# Shaping a nanobody interface against a DUF1643 protein

The starting design is a 117-residue nanobody that sits against a helix and neighbouring loops of its target, a DUF1643 domain-containing protein. All structures and binding effects here are computed, and only experiments could confirm them.

Target sequence: MVRDRDTDASKGGDASKGGDTEPGRPDLVTRSHVKDGAPSTAVYSPCDGYRYSLTRTWDTGAGRLLYIMLNPSKATEVQNDPTVERCERRARALGFGAFRVTNIFAWRETDPKALRKAPFPTGPDNDAAIAEGLAWADTVIAGWGAHGAHLDRGAQVAALLRASGHEIHHLGLTKDGHPRHPLYIAYAQAPVIWDFSGN

Starting nanobody: QWQLVESGGGLVQAGGSLRLSCTASGFDISDYTLGWYRQTAGNEREWVAFIINADFITYADSVKGRFTISRDNAKNTVYLQMNSLKPEDTAVYYCAATDLETIERSWGQGTPVTVSS

Here is the predicted structure of the unmutated complex.
């Protein structure tokens, strides 16, 4: 869902897409940092309200893990929050050399209840960021949790993932079929293939 | 004491097969992600395959469909079955174990594989 297209030129949906040397979002802001020896990048909207991706690489010779989470909180290319710390440690424990976090909503917000009040939580470039992540990754883990029910967005992304043909994993499903958020899930929990055929 | 030992490397003709083994001593592999990497002269090690358990096995695109990783925790061993070998598969193959709690990776000594055209 994109609600911010009428009047705000700084969030313009008219940014160039595809056909350029970088994926066609030339007004997005990429920030870089080396965190504990690991090159890190994150992609933001010009208004700084959206974070579309966060990537960290510590071993270019190993596989790449994409997480698709609920929404960004405080983590950046410089620092982790508790969720991204778990994501990074899990990626390392599973033998990957890099992770990328994308989200079903790109709006930066710590409180899921406040996220529900945000007028444009998805972000205009978010579906493109997810697609770029799918192409980049060797393995994909969905983990957006039950709050993904908001605006039917979890179901929209699940349909996109099913149509993509990529093999998608999760770390367990909630009672209502949402892929569990990785916070508090043991690192020893193996990712499980998400079987969309039962729907 | 605490080590990983690869075996099964050698010289093979293109189109042939080899089975690599990596046996751990001094620790139990059941608490580890296990993988195979390879390295050609002048290049960084590159991932080939890794496995945590029956539900999670991954392969590099260059080997998918040709190589199969498996583990036998009772024998403390990880395997790499390499079929349809190509000259581009020539490398030193390393087994690796990543501790699920500490995330530290331990390496074997490597076993050379040469695929002649």
């Amino acid at each position: 869902m994109v609600r911010d297209r009428d009047t705000d030129a700084s969030k313009g949906g008219d940014a160039s897409k595809g056909g350029d040397t970088e994926p066609g979002r030339p007004d997005l802001v990429t920030r870089s940092h080396v965190k504990d020896g690991a090159p890190s990048t994150a992609v933001y909207s010009p208004c700084d309200g959206y974070r579309y991706s966060l990537t960290r690489t510590w071993d270019t010779g190993a596989g790449r893990l994409l997480y698709i989470m609920l929404n960004p909180s405080k983590a950046t290319e410089v620092q982790n929050d508790p969720t991204v710390e778990r994501c990074e440690r899990r990626a390392r424990a599973l033998g990957f050399g890099a992770f990328r976090v994308t989200n079903i909503f790109a709006w930066r917000e710590t409180d899921p209840k406040a996220l529900r009040k945000a007028p444009f939580p998805t972000g205009p470039d978010n579906d493109a960021a997810i697609a770029e992540g799918l192409a980049w990754a060797d393995t994909v883990i969905a983990g957006w949790g039950a709050h993904g029910a908001h605006l039917d967005r979890g179901a929209q992304v699940a349909a996109l993932l099913r149509a993509s043909g990529h093999e998608i994993h999760h770390l367990g499903l909630t009672k209502d079929g949402h892929p569990r958020h990785p916070l508090y899930i043991a690192y020893a929990q193996a990712p499980v293939i998400w079987d969309f055929s039962g729907n | 004491q605490w080590q990983l030992v690869e075996s099964g490397g050698g010289l093979v003709q293109a189109g042939g097969s080899l089975r690599l083994s990596c046996t751990a001593s001094g620790f139990d592999i059941s608490d580890y992600t296990l993988g195979w990497y390879r390295q050609t002269a002048g290049n960084e090690r590159e991932w080939v395959a890794f496995i945590i358990n029956a539900d999670f096995i991954t392969y590099a695109d260059s080997v998918k469909g040709r190589f199969t990783i498996s583990r036998d925790n009772a024998k403390n061993t990880v395997y790499l079955q390499m079929n349809s070998l190509k000259p581009e598969d020539t490398a030193v193959y390393y087994c690796a174990a990543t501790d699920l709690e500490t995330i530290e990776r331990s390496w074997g000594q490597g076993t050379p594989v040469t695929v002649s055209s």

Numbering runs sequentially along each chain and follows no antibody scheme. The binder's CDR3 residues T98, L100 and I103 gather around target A93 on the helix, while T33 in CDR1 hydrogen-bonds to the A93 backbone. In CDR2, F50, I52 and F56 cover a surface running from target L94 to P191. Framework residues E44 and W47 form hydrogen bonds with target T60 and G61.

Each candidate is made from the baseline, the best design so far, and compared with it. All mutations are in the binder.

## The CDR2 and CDR3 faces

The first candidate combines F56Q, T98D and E101Q. F56 rests against target F96, T139, H169 and P191, T98 meets target A93, and E101 grazes target R89. The binder's predicted grip is greatly loosened, and no reliable bound arrangement emerges. Losing an aromatic ring or putting a charge beside alanine could each be costly, but their effects cannot be separated here.

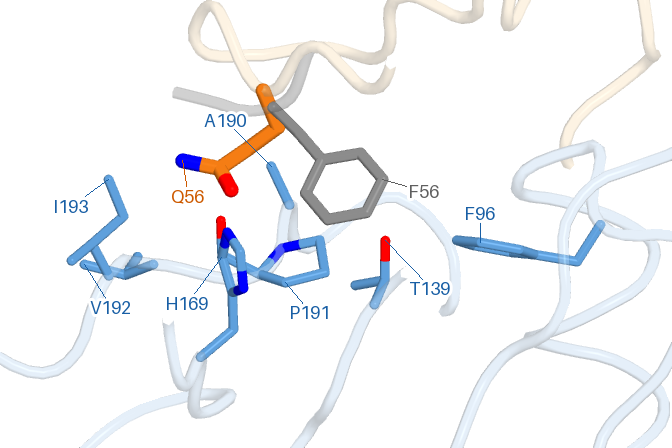
F56Q overlaid on the baseline pose near target F96, T139, H169 and P191, with the old side chain gray, the new one orange and target residues blue. The close-ups each come from a single predicted structure, whose polar contacts are dashed; the text follows the consensus of the predictions, so the two can differ.

D55K reverses the charge of a CDR2 residue that only brushes target H169. Its computed effect is to weaken binding sharply, leaving the binder's placement uncertain. So slight a contact does not explain so large a loss.

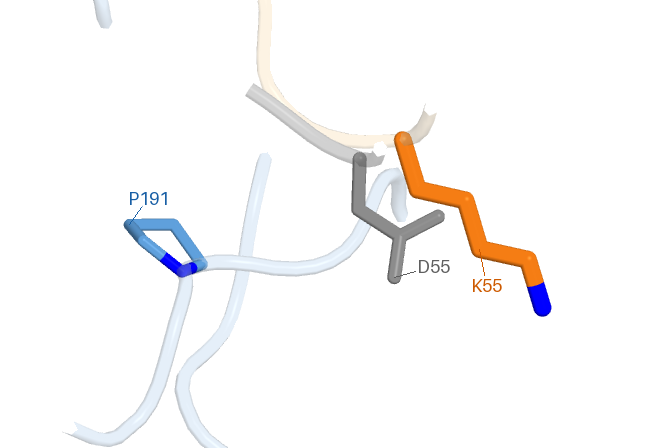
D55K beside target P191.

Next come F50W, T98W and I103V. F50 lies on target G95 and F96, T98 on target A93, and I103 on target R92 and A93. This variant is predicted to associate far less readily than the baseline, with no settled pose. Glycine and alanine let a partner approach the backbone closely, so two tryptophans may be too bulky here.

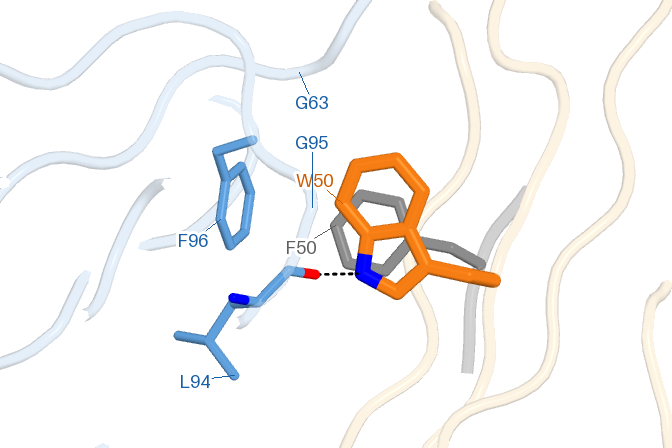
F50W with target G63, L94, G95 and F96.

T58L changes a CDR2 residue in faint contact with target T139. With it, the binder is expected to bind much less tightly. Its new contacts cannot be assigned. Leucine adds bulk and removes a hydroxyl, but the original contact does not reveal whether either matters.

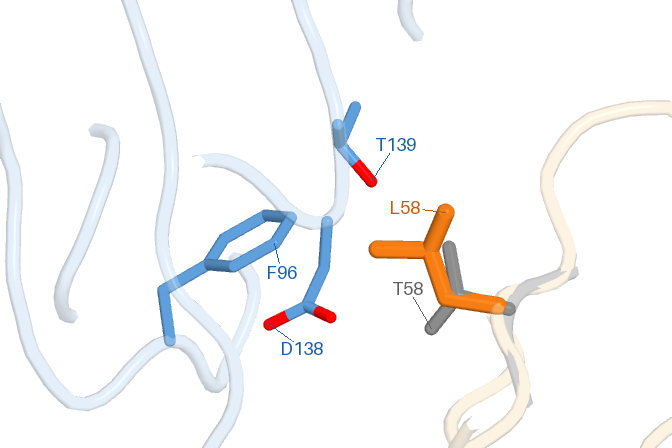
T58L overlaid on the baseline pose near target F96, D138 and T139.

Another candidate carries F56L, T98W and R105S. F56 occupies the patch around target F96 and P191, T98 touches target A93, and R105 skims target D59 and G95. If these mutations are introduced, binding is predicted to weaken greatly, with no dependable pose. Leucine may cover the patch less well than a flat ring, though the other mutations could also be responsible.

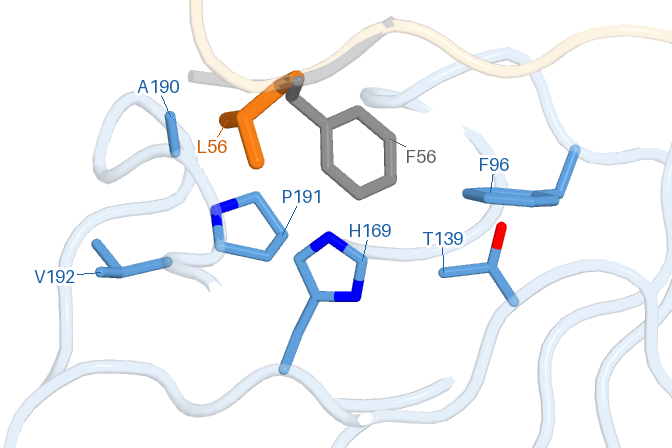
F56L overlaid on the baseline pose among target F96, T139, H169 and P191.

## The helix at target A93 and the patch beside it

The binder is altered by T98I, at the threonine resting on target A93. Its modelled grip is thereby greatly tightened, and this candidate becomes the baseline. I98 keeps the same partner. Elsewhere, binder Y37 gains a hydrogen bond to target D59, and binder F50 loses contact with target F96. Isoleucine retains threonine's branching but replaces the hydroxyl with an ethyl group, which probably suits alanine's nonpolar methyl better.

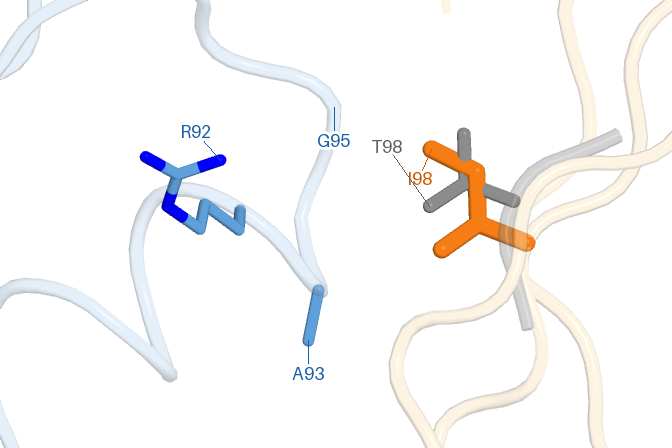
T98I with target R92, A93 and G95.

I103E replaces a side chain lying across target R89, R92 and A93. Its predicted effect is a severe weakening of binding, with no clear bound position. Glutamate might seem a natural partner for two arginines, but this spot probably calls for packing against their hydrocarbon stems and the adjacent alanine.

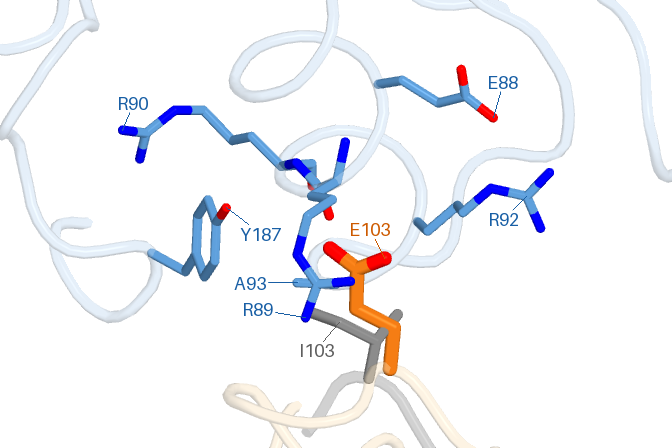
I103E overlaid on the baseline pose near target E88, R89, R92 and A93.

I98V trims one carbon from the side chain that meets target A93. The variant is expected to associate less readily than the baseline. V98 still reaches that alanine, which suggests that how fully the space is filled matters as well as whether contact is made.

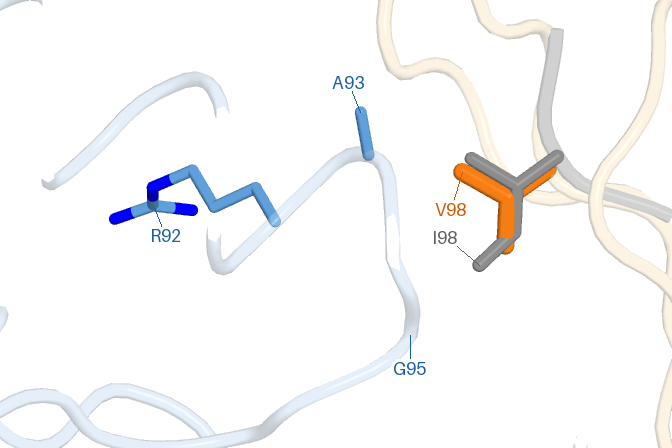
I98V with target R92, A93 and G95.

F56M puts a flexible chain in place of the ring touching target F96, T139, H169 and P191. With it, the binder is expected to bind far less tightly, and it cannot be placed reliably. Because methionine is also hydrophobic, this single mutation suggests that the patch needs phenylalanine's flat, rigid shape.

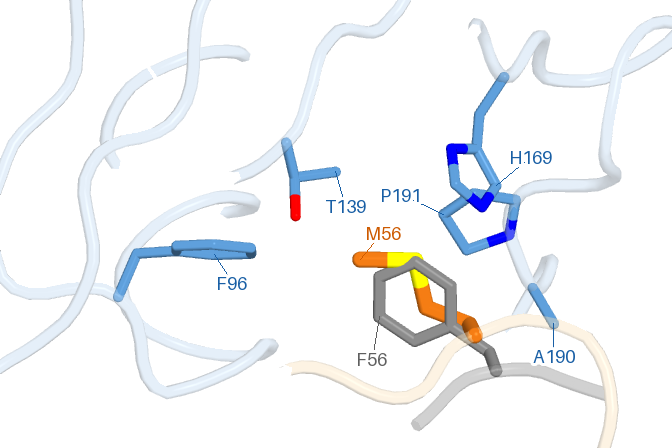
F56M among target F96, T139, H169, A190 and P191.

T33V, F56Y and I98Y arrive together. T33 bonds to the target A93 backbone and touches target L94, F56 fills the patch by target F96, and I98 meets target A93. If all three are introduced, predicted binding falls steeply and the pose becomes uncertain. Valine cannot make threonine's side-chain hydrogen bond, and either tyrosine could crowd its site.

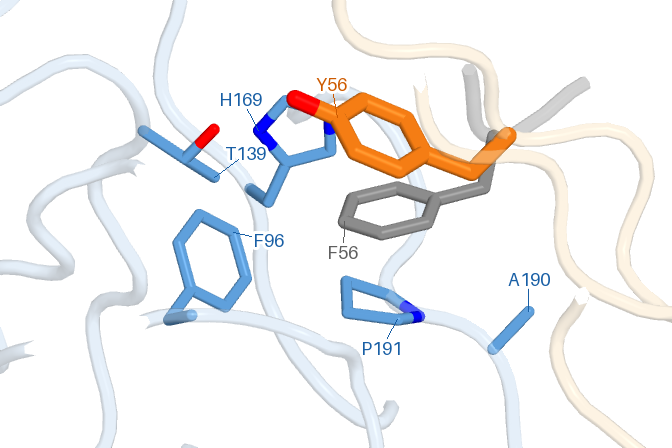
F56Y overlaid on the baseline pose among target F96, T139, H169 and P191.

## Between the helix and the loop at target A188

The next candidate joins I52F, E101W and I103Y. I52 contacts target L94 and A190, E101 grazes target R89, and I103 spans target R89, R92 and A93. The modelled grip is tightened, and all three mutations pass into the baseline.

F52 now also reaches target A188, Y103 keeps the same helix partners, and W101 makes no lasting contact. Binder R105 gains hydrogen bonds to the backbone of target G95 and F96. Binder I98 shifts from target A93 to G95, and binder L100 leaves target A188. The rings at 52 and 103 may pack more broadly, although neither is tested alone.

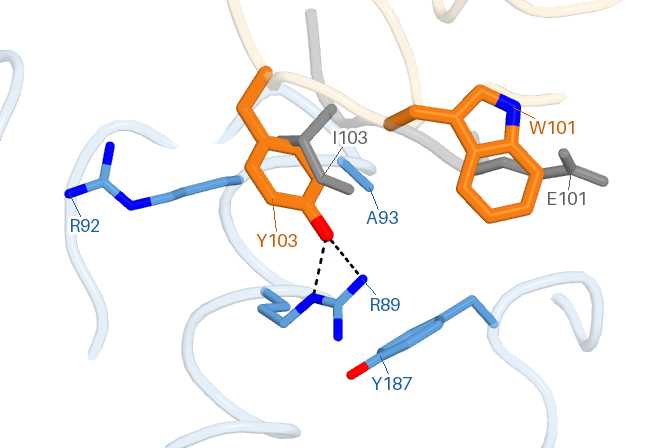
I103Y and E101W with target R89, R92, A93 and Y187.

F50V, I98L and Y103F change two residues lying on target G95 and the tyrosine covering target R89, R92 and A93. Their computed effect is to leave binding about as it is, so the baseline stays. V50 only skims target L94 and G95, L98 meets target A93, and F103 keeps the helix contacts. The hydrogen bonds from binder Y37 and R105 disappear. The tyrosine hydroxyl seems dispensable, though gains and losses may be cancelling.

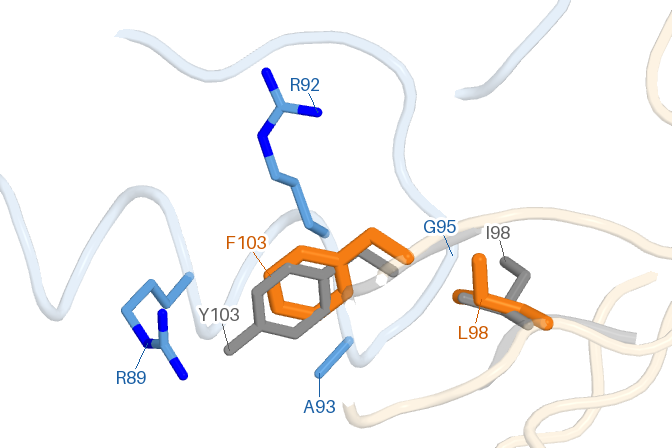
Y103F and I98L with target R89, R92, A93 and G95.

F52L, D99H and W101E follow. F52 touches target L94, A188 and A190, while D99 and W101 have no steady partner. This variant is predicted to associate more readily and becomes the baseline, with glutamate restored at 101.

L52 keeps the ring's partners, H99 brushes target A93, and E101 brushes target Y187. Binder F56 gains target A190, binder I98 returns from target G95 to A93, and binder L100 moves from target A93 to A188. Binder R105 loses its bond to target G95. A smaller residue at 52 may let its neighbours settle, but removing the charge at 99 or the tryptophan at 101 could also contribute.

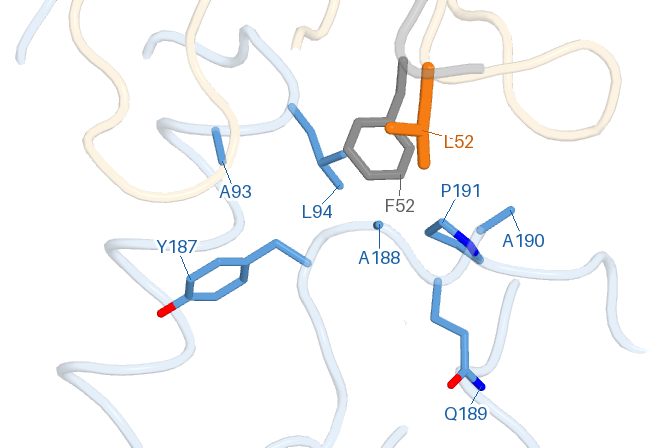
F52L with target L94, A188 and A190.

## CDR2 and its neighbours across the interface

F50Y, L52V and N53L all fall in CDR2. F50 lies on target G95, L52 bridges target L94, A188 and A190, and N53 lightly touches those two alanines. With these mutations, the binder is expected to bind much less tightly. Y50 adds a hydrogen bond to the target G95 backbone and L53 remains peripheral, but V52 holds only target L94. The new bond may be too little to repay the lost packing and the cost of taking a hydroxyl out of water.

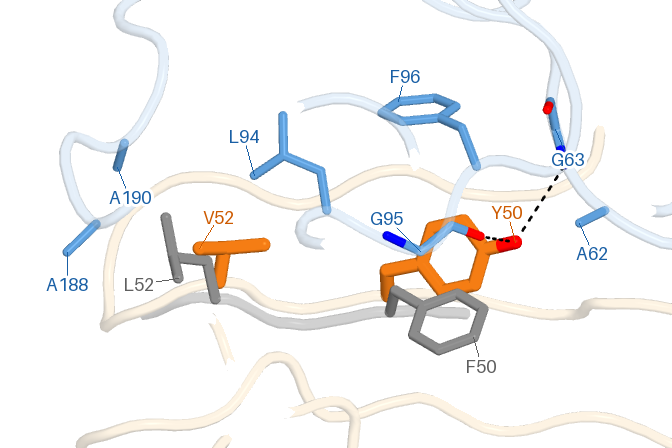
L52V and F50Y with target L94, G95, F96, A188 and A190.

Another candidate combines T33F, D55F and L100V. T33 bonds to the target A93 backbone, D55 grazes target A190 and P191, and L100 rests on target A188. If these are introduced, binding is predicted to weaken greatly, leaving no trustworthy pose. Phenylalanine at 33 removes a hydrogen-bonding group and adds bulk close to the helix, one plausible cause among the three changes.

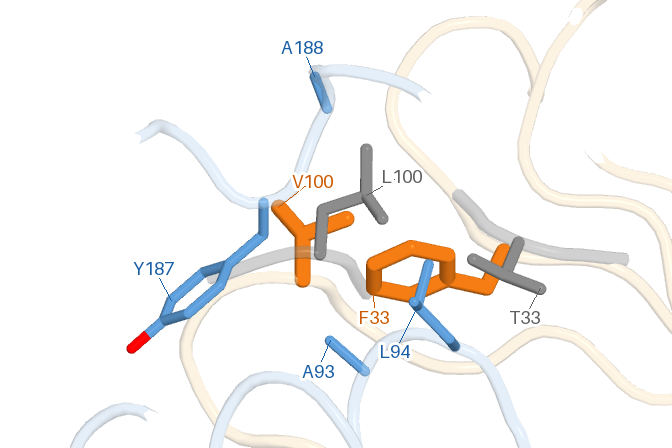
T33F and L100V overlaid on the baseline pose near target A93, L94, Y187 and A188.

The binder is next altered by D55Y, F56Q and Y103D. D55 borders target A190 and P191, F56 fills the patch around target F96, and Y103 lies along target R89 and R92. The computed grip is greatly loosened, and the new contacts cannot be resolved. Two packing rings give way to polar groups, a likely cost given the earlier single mutations at 56 and 103.

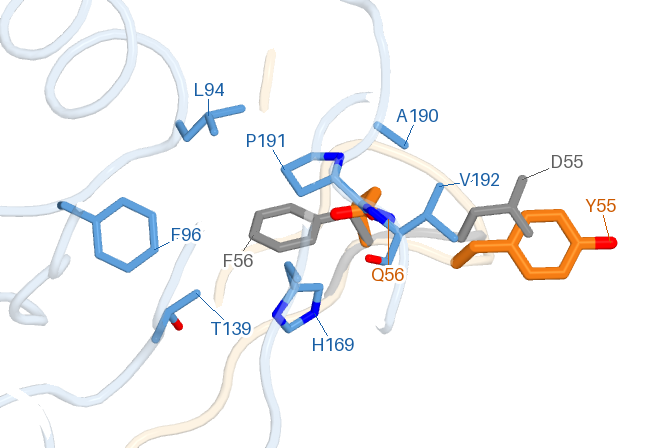
F56Q and D55Y overlaid on the baseline pose near target F96, H169, A190 and P191.

L52I, N53Y and I98T affect both CDR2 and CDR3. L52 contacts target L94, A188 and A190, N53 skims the same alanines, and I98 meets target A93. The variant is predicted to associate far less readily than the baseline and has no well-defined placement. Undoing T98I probably contributes, though the CDR2 mutations may share responsibility.

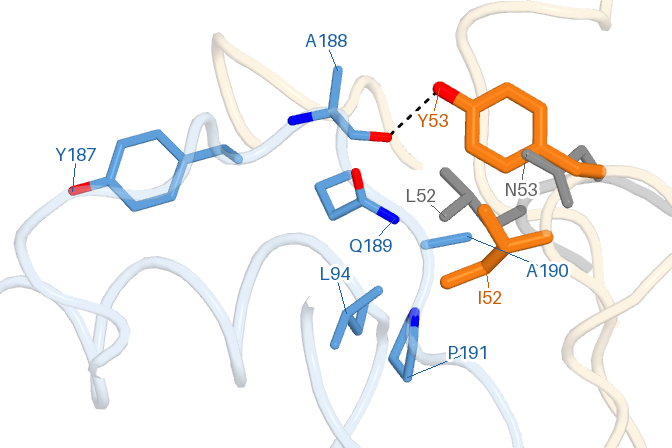
L52I and N53Y with target L94, A188, Q189 and A190.

## The whole interface

The best design overall is the baseline reached with F52L, D99H and W101E. It differs from the start by I52L, T98I, D99H and I103Y, and is predicted to bind far more tightly, through a confidently modelled interface.

Final nanobody: QWQLVESGGGLVQAGGSLRLSCTASGFDISDYTLGWYRQTAGNEREWVAFILNADFITYADSVKGRFTISRDNAKNTVYLQMNSLKPEDTAVYYCAAIHLETYERSWGQGTPVTVSS

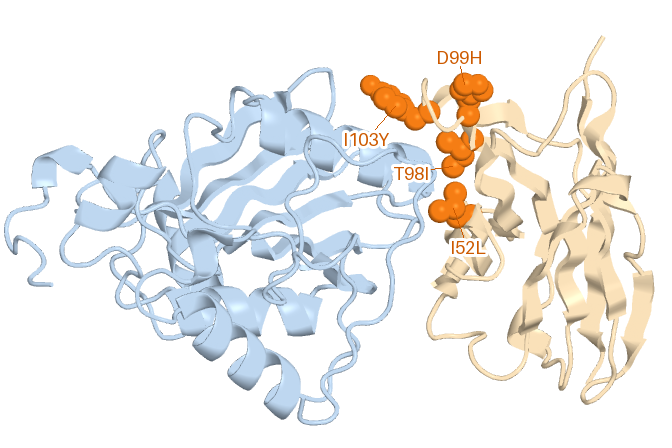
The final complex, with the target pale blue, the binder pale orange and side chains that differ from the start as orange spheres.

The predictions favor closely fitted nonpolar side chains at the centre of this site. The clearest cases are binder I98 against target A93, where isoleucine outperforms both threonine and valine, and binder F56 in the patch around target F96, H169 and P191, where methionine is no substitute. Evidence from combined mutations supports leucine at 52, bridging target L94, A188 and A190, and an aromatic ring at 103 along target R89 and R92.

Around this core, the favored design keeps hydrogen bonds from binder T33, Y37, E44 and W47 to target A93, D59, T60 and G61, respectively, plus a salt bridge from binder R105 to target D59. Binder F50, T58 and L100 add packing on target G95, F96 and A188.

The predictions argue against acidic residues at binder position 103 and against replacing F56. Less directly, they disfavor large rings at 33 or 98, anything bigger than phenylalanine at 50, and valine at 52. They also favor keeping binder D55 and T58, where single mutations are costly even though the original contacts look slight.